The binder, an antibody Fv, covers a largely helical surface rich in arginine and lysine, along with neighbouring loops, on a DUF4248 domain-containing protein from the FCB group.

Target: MEKHEFEIRAYYKTELALIYCPEMSQRGALRRFNKWLKKNPRLAYLLDESDFTPRQVQQIVDELGEPSTRL

Starting design: VH: QVQLQQSGAEVKKPGESLKISCKGSGYRFTDSFIGWVRQMPGKGLEWMGIIYPDDSDTRYSPSFQGQVTISADKSISTAYMQWSSLKASDTAMYYCARVISWDSDNDDDSEVLILSIWGQGTMVTVSS VL: DIQMTQSPSTLSASVGDRVTITCRASQSISDALAWYQQKPGKAPKLLIYQASILYSGVPSRFSGSESGTEFTLTISSLQPDDFATYYCQQNYSEPGTFGQGTKLEIK

Backbone model:
Amino acid sequence: MEKHEFEIRAYYKTELALIYCPEMSQRGALRRFNKWLKKNPRLAYLLDESDFTPRQVQQIVDELGEPSTRL
Amino acid sequence: QVQLQQSGAEVKKPGESLKISCKGSGYRFTDSFIGWVRQMPGKGLEWMGIIYPDDSDTRYSPSFQGQVTISADKSISTAYMQWSSLKASDTAMYYCARVISWDSDNDDDSEVLILSIWGQGTMVTVSS
Amino acid sequence: DIQMTQSPSTLSASVGDRVTITCRASQSISDALAWYQQKPGKAPKLLIYQASILYSGVPSRFSGSESGTEFTLTISSLQPDDFATYYCQQNYSEPGTFGQGTKLEIK
Repeated sequence: MEKHEFEIRAYYKTELALIYCPEMSQRGALRRFNKWLKKNPRLAYLLDESDFTPRQVQQIVDELGEPSTRL
Repeated sequence: QVQLQQSGAEVKKPGESLKISCKGSGYRFTDSFIGWVRQMPGKGLEWMGIIYPDDSDTRYSPSFQGQVTISADKSISTAYMQWSSLKASDTAMYYCARVISWDSDNDDDSEVLILSIWGQGTMVTVSS
Repeated sequence: DIQMTQSPSTLSASVGDRVTITCRASQSISDALAWYQQKPGKAPKLLIYQASILYSGVPSRFSGSESGTEFTLTISSLQPDDFATYYCQQNYSEPGTFGQGTKLEIK
């Protein structure tokens, strides 16, 4: 069985939110993810974005750590 | 880049129906609520309701429940507000806005809803 | 519904002034308070959310604070572009009620 490693690439916000919170609904994952963004001064500027560039994804991972959940 | 484009101004008579639109672009439309706000001429802002376009979960201010219908067609990234029978008191500017949401600090089951990006507004004039 | 009471209704000030606008909630709303700026004929723009957090692209002369159920918007050095109407909104419970607005006019 292959392990899925998290890839630094462009993501939609809801896509990334579900990767971080895989057991939640899309709406629930989004609310939780946005809470993390707004609480982190270095990430709060992303709160209104609907998708992220690879650079922005790298910034998110730098602050929040890599998602640990495999699918 | 995120934009909400609202339909053009409307001049109507009492009793007529109306459906105004709010088209989202520059983001995945199903990823956020759309909120609606009324501003009567010379007056302040009034929260009317919200819709989550992905599942059409729609909630209204008690003041507007039964007065309007909020809906969305996610296939064309568009939200709507609809009146079956307009009244002169419906004369107002109507804004749609993209909503940012997060879990409340006080209760994980509740959410904070912020109107971040606003459409340009649709003026609706209802007069005899 | 939670009532939001703004004061003053109208405020006259000069460029360079420090101005404050106050919004009081009828009950505790935690920090769930946003401020909006609206110029005539234009849609509102978000300035501040969570009582004190500056929205992206908003000049740093804008700030927000809270004490109990009282919330304050401050402009540290008024600029010509700041003459507008300002609204608070509680985001604690639906309906997300607005204050009645404060018109900031040139003196």

All structures here are predicted, and the binding outcomes are computed from them rather than measured. Numbering is sequential along each chain. Binder residues are marked VH or VL, and unmarked ones belong to the target. Each trial is made from and compared with the incumbent, the best design so far.

## Trial 1

Q: VH D54 grazes target Q26, while VL Y55 lies against D48 and hydrogen-bonds to it. Are VH D54E and VL Y55V together expected to enhance or reduce affinity?

A: Expected to do neither, so the incumbent stays. The glutamate still grazes Q26, and the valine has no lasting contact. The tyrosine may be dispensable here, perhaps because VH R98 and VH S116 also hold D48.

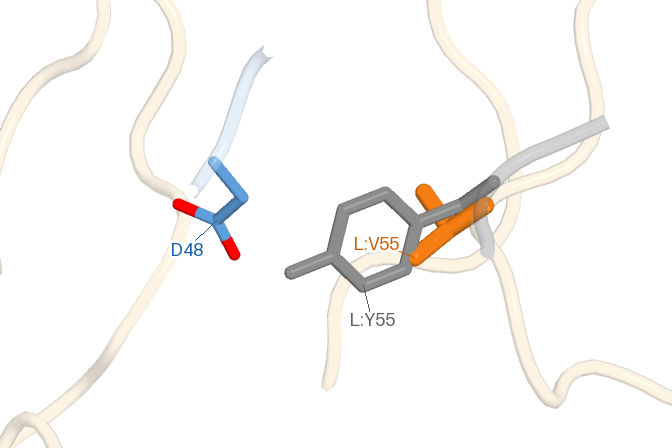
VL Y55V beside target D48, with the old side chain gray, the new one orange and target residues blue. Here and below, any dashes link polar atoms that lie close in one sampled model; a bond that most other predictions lack is treated as absent in the text.

## Trial 2

Q: VH Y52 hydrogen-bonds to Q26 and rests on R27. VH D103 forms salt bridges with R31 and R32 and a backbone hydrogen bond with R31. Do VH Y52E and VH D103E affect binding?

A: They seem to: predicted binding weakens greatly, and both are dropped. The variant cannot be placed reliably on the target. Losing the ring or lengthening the acid could be responsible.

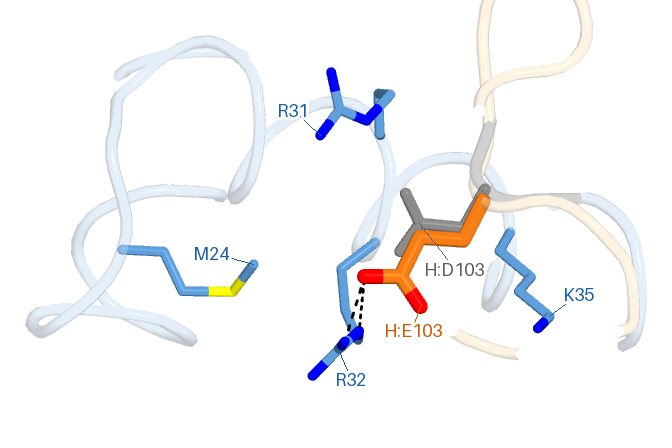
VH D103E with target R31, R32 and K35.

## Trial 3

Q: VH F33, in CDR-H1, sits against R27. In your view, is VH F33G a gain or a loss for binding?

A: A large predicted gain, making this the incumbent. Glycine has no steady contact, but VH D55 now pairs with R27, VH S101 meets R31, and the positive VH R59 no longer lies close to R27. Removing the ring probably lets R27 settle among the acids of CDR-H2.

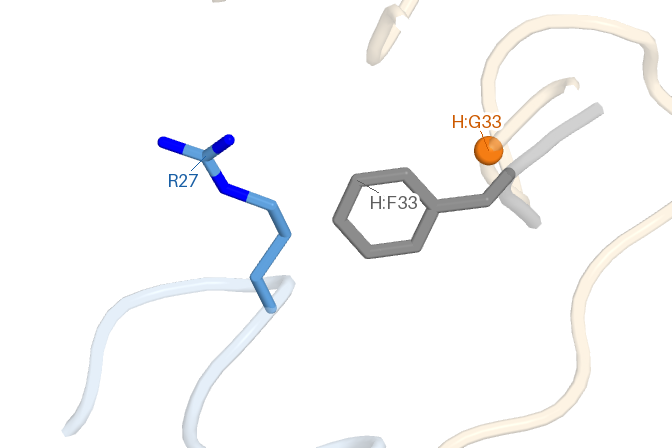
VH F33G beside target R27.

## Trial 4

Q: VH D57 forms a salt bridge with R27, and VH W102 lies across N34, K35 and K38. With VH D57E and VH W102Y, does the design lose or gain affinity?

A: It gains predicted affinity, and both are carried forward. Glutamate keeps the bridge and also leans on R27, while tyrosine covers the same residues as tryptophan. The bridges from VH D105 to K35 and VH E111 to R31 disappear, so better fit may outweigh them, though neither replacement is isolated.

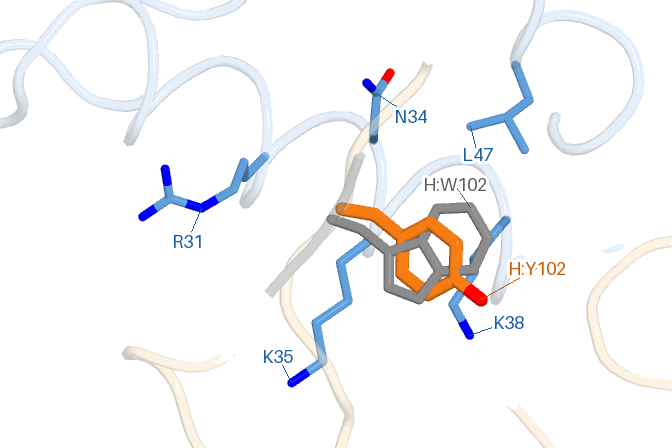
VH W102Y with target N34, K35 and K38.

## Trial 5

Q: VL A32, in CDR-L1, has no regular contact with the target. Does VL A32N favour binding or disfavour it?

A: The prediction favours it, and it joins the incumbent. Asparagine makes no steady contact either, and VL Q50 stops resting on K38. The contacts do not explain this gain.

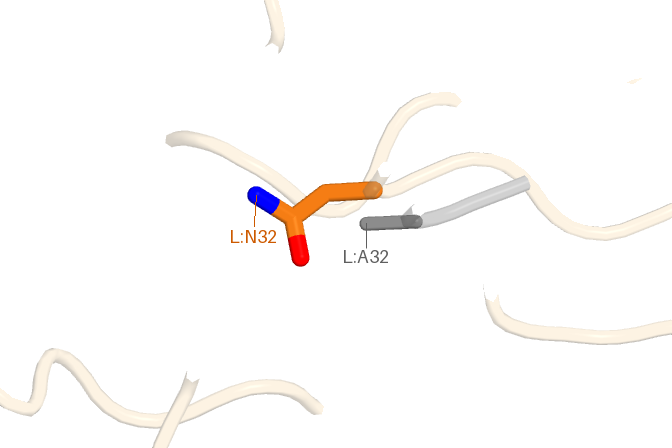
VL A32N, with no target residue near enough to draw.

## Trial 6

Q: VH Y52 rests on R27, VH S101 touches R31 and hydrogen-bonds through its backbone to N34, and VH Y102 covers N34 and K38. Are VH Y52D, VH S101D and VH Y102N expected to enhance or reduce affinity?

A: Expected to reduce it sharply, so the incumbent stands. No dependable binding arrangement emerges. Small polar groups probably cannot replace the flat surfaces that tyrosines offer to long arginine and lysine side chains, though the added charge at VH 101 may also hurt.

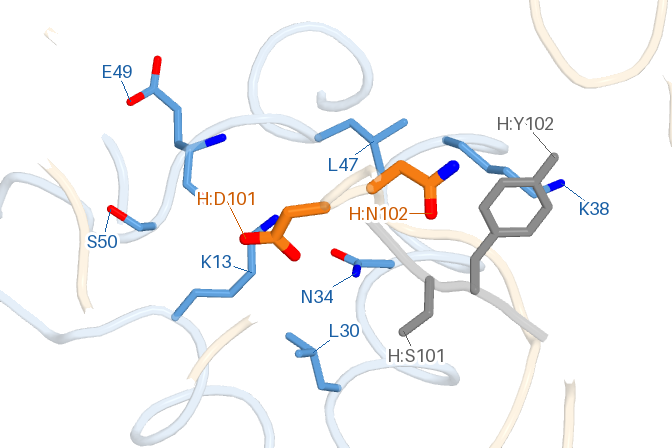
VH Y102N and VH S101D laid onto the earlier design's pose, with target L30, N34, K38 and L47.

## Trial 7

Q: VH D103 bridges to R31 and R32, VH I114 brushes L47, and the framework residue VL Y49 contacts K38 and L47. Do VH D103E, VH I114L and VL Y49V affect binding?

A: They seem to: modelled binding weakens, and none is kept. The glutamate bridges to R32 and K35 instead, the leucine still brushes L47, and the valine loses touch. New salt bridges elsewhere in CDR-H3 apparently cannot offset the shifted acid or missing ring. Since VH D103E still docks here, VH Y52E becomes the likelier cause in trial 2.

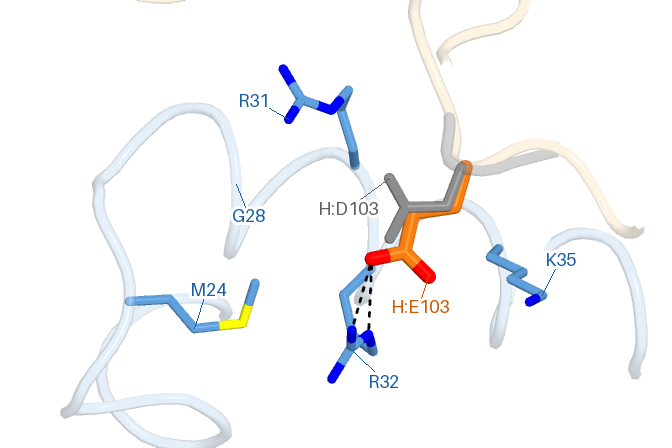
VH D103E with target R31, R32 and K35.

## Trial 8

Q: VH Y102 covers N34 and K38, VH D105 pairs with K38, and VL Y55 hydrogen-bonds to D48. Would you call VH Y102D, VH D105E and VL Y55E a gain or a loss?

A: A heavy predicted loss, leaving the incumbent in place. The variant's position on the target is uncertain. Plausible causes include removing the ring at VH 102 and setting a glutamate beside the negative D48.

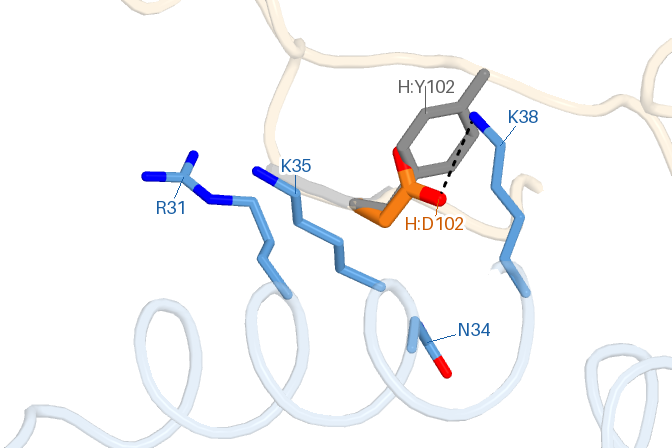
VH Y102D with target N34, K35 and K38.

## Trial 9

Q: VH D103 nestles among R31, R32 and K35, forming salt bridges with the arginines. Does VH D103G lose or gain affinity relative to the incumbent?

A: It loses much of its predicted affinity and is discarded. Only the backbone hydrogen bond to R31 survives at this position, and VH S101 loses its contact with R31. VH D108 picks up bridges to R32 and K35, but a nearby acid seemingly cannot substitute for one seated among these residues.

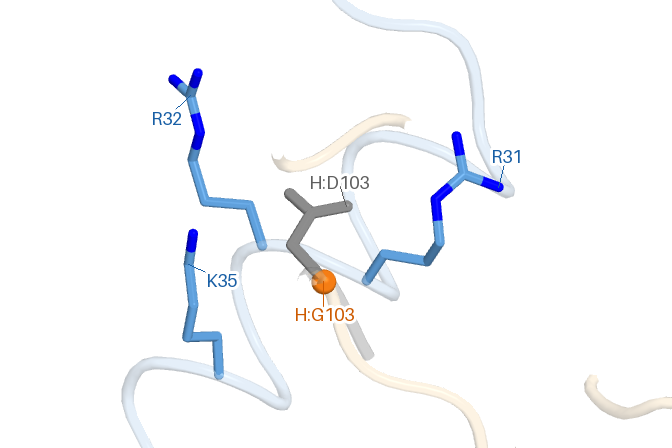
VH D103G with target R31, R32 and K35.

## Trial 10

Q: VH I100 lies against L47 and D48, VH S101 meets R31 and N34, and VH D105 pairs with K38. Do VH I100V, VH S101L and VH D105Q favour binding or disfavour it?

A: The prediction strongly disfavours them, and the incumbent remains. Without a trustworthy complex, the cause is open: valine may cover L47 less well, leucine may crowd the helix, and glutamine cannot form a salt bridge.

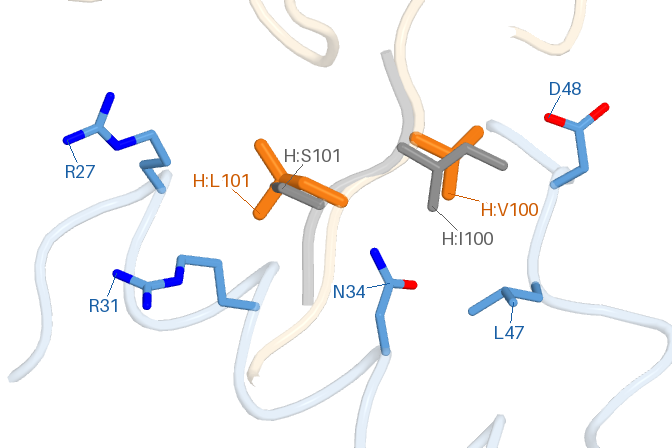
VH S101L and VH I100V with target R31, N34, L47 and D48.

## Trial 11

Q: VH R28 rests on Y12 and hydrogen-bonds to T14, VH E57 pairs with R27, and VH Y102 covers N34 and K38. Are VH R28S, VH E57D and VH Y102F expected to enhance or reduce affinity?

A: Expected to reduce it, so they are set aside. Phenylalanine preserves the ring's contacts and aspartate keeps the bridge, but serine has only a backbone hydrogen bond to S50. VH R98 also loses its bridge to D48, and VL Y49 leaves L47. The lost reach to Y12 and T14 is one possible cause.

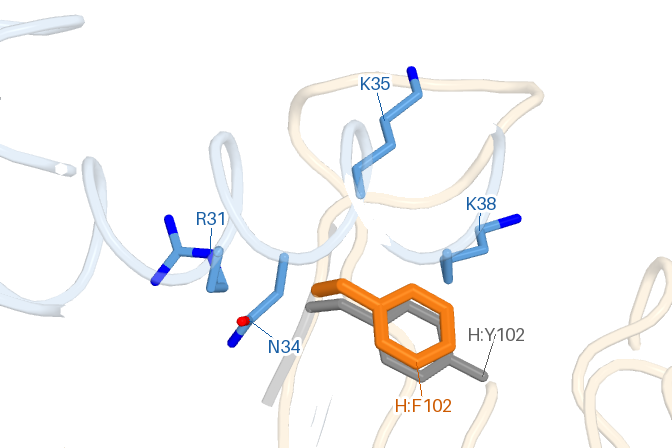
VH Y102F with target N34, K35 and K38.

## Trial 12

Q: VH E57 leans on R27 and forms a salt bridge with it. Does VH E57D alone affect binding?

A: It doesn't appear to in the prediction, and the incumbent keeps glutamate. Aspartate makes the same contacts, although VH R59 comes near R27 again. Either acid seems to serve, which points to VH W102Y for the gain in trial 4, and to VH R28S or VH Y102F for the loss in trial 11.

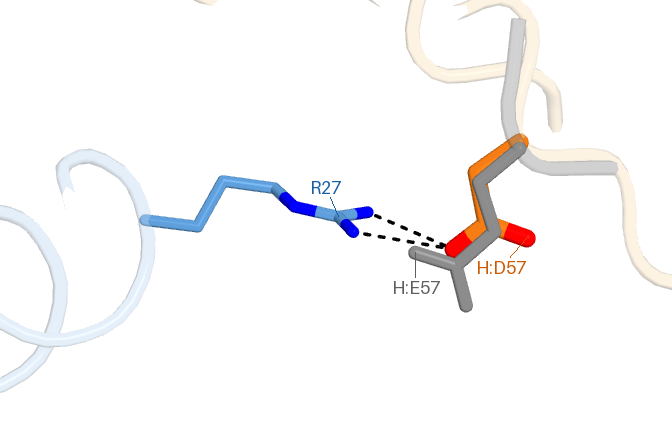
VH E57D beside target R27.

## Trial 13

Q: The backbone of VH S104 hydrogen-bonds to K35, VH S116 hydrogen-bonds to D48, and VH I117 skims D48. Are VH S104D, VH S116T and VH I117G a gain or a loss, in your view?

A: A predicted gain, and all are carried forward. Aspartate keeps the backbone bond, threonine keeps its hydrogen bond while fitting against D48, and glycine makes no lasting contact. VH D108 now bridges to R32 and K35. Extra negative charge, a snugger fit or a freer loop could each contribute.

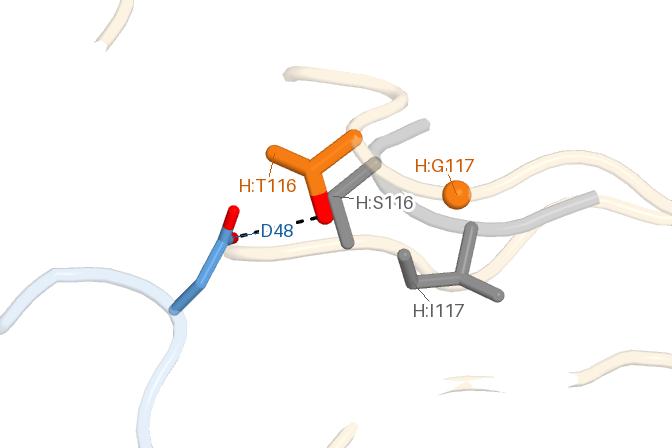
VH S116T and VH I117G beside target D48.

## Trial 14

Q: VH Y52 rests on R27, the backbone of VH D104 bonds to K35, and VH D105 pairs with K38. With VH Y52V, VH D104T and VH D105Y, does the design lose or gain affinity?

A: Predicted affinity falls steeply, so the incumbent holds. No convincing docked structure results. This matches the earlier trials that remove VH Y52, but stripping acids from beside the lysines may matter too.

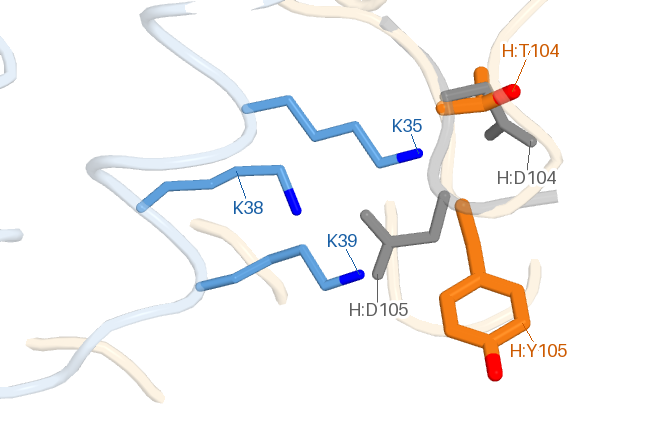
VH D105Y and VH D104T with target K35, K38 and K39.

## Trial 15

Q: VH Y102 lies across N34, K35 and K38, and VH E111 touches R31. Do VH Y102E and VH E111Q favour binding or disfavour it?

A: They are predicted to disfavour it strongly and are not kept. The variant cannot be positioned with confidence, as with every non-aromatic residue tried at VH 102. That suggests a need for a ring even beside lysines, although each of those variants carries other replacements.

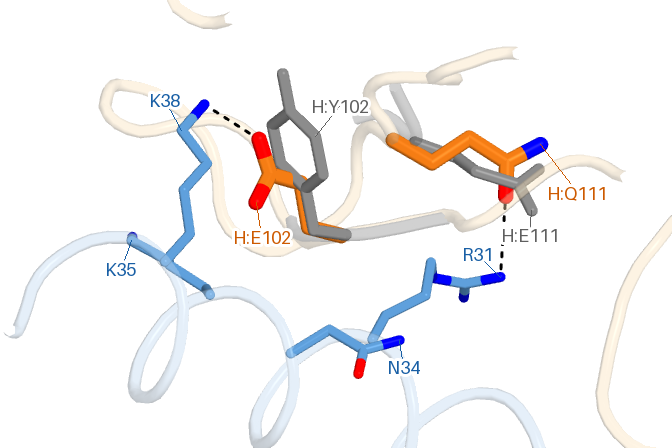
VH Y102E and VH E111Q with target R31, N34, K35 and K38.

## Trial 16

Q: VH E57 pairs with R27, the backbone of VH D104 bonds to K35, and VH D105 pairs with K38. Are VH E57I, VH D104A and VH D105F expected to enhance or reduce affinity?

A: Expected to reduce it greatly, and the incumbent stays. Isoleucine still touches R27, and the alanine and phenylalanine backbones bond to K35, but these positions lose their bridges to R27 and K38. VH R59 again approaches R27. Despite a new bridge from VH E111 to R31, nonpolar side chains probably leave the target's charges poorly balanced.

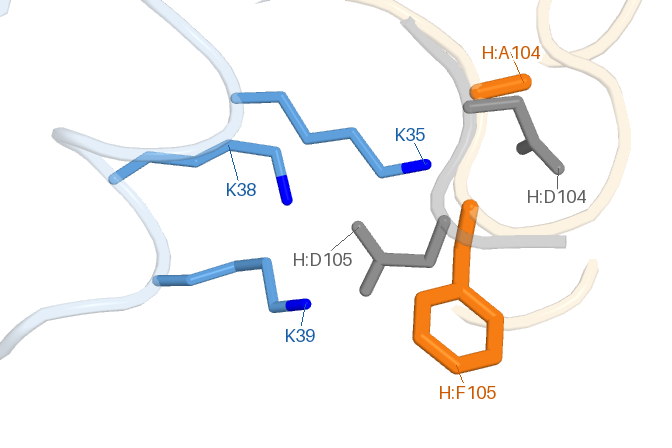
VH D105F and VH D104A with target K35, K38 and K39.

## What the target wants

The best design comes from trial 13 and is predicted to bind far better than the start, with a confidently modelled interface. It carries VH F33G, D57E, W102Y, S104D, S116T and I117G, plus VL A32N.

Final design: VH: QVQLQQSGAEVKKPGESLKISCKGSGYRFTDSGIGWVRQMPGKGLEWMGIIYPDDSETRYSPSFQGQVTISADKSISTAYMQWSSLKASDTAMYYCARVISYDDDNDDDSEVLILTGWGQGTMVTVSS VL: DIQMTQSPSTLSASVGDRVTITCRASQSISDNLAWYQQKPGKAPKLLIYQASILYSGVPSRFSGSESGTEFTLTISSLQPDDFATYYCQQNYSEPGTFGQGTKLEIK

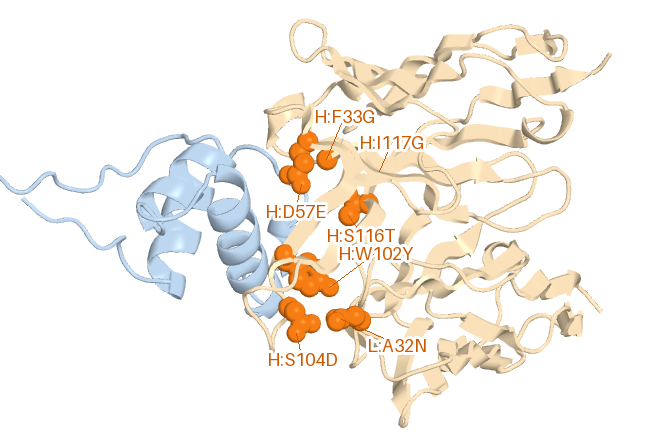
The whole final complex, with the target pale blue, the binder pale orange and side chains that differ from the start as orange spheres.

The predictions favour acids facing the target's basic stretch: VH D54, D55 and either acid at VH 57 around R27, and VH D105 and D108 toward R32, K35 and K38. The clearest case is VH D103, seated against R31 and R32.

They also favour tyrosine at VH 52 against R27 and at VH 102 across N34, K35 and K38, although that evidence comes from combined replacements. At VH 33, glycine does much better than phenylalanine, probably by leaving room for R27. At the edges, the best design holds Y12 and T14 with VH R28, covers L47 with VH I100 and VL Y49, and offers D48 hydrogen-bond donors such as VH T116.

The changes to avoid, by these predictions, are removing the side chain of VH D103, making the acids that face the target nonpolar, and trading the rings at VH 52 and 102 for acids merely because the surface is positive.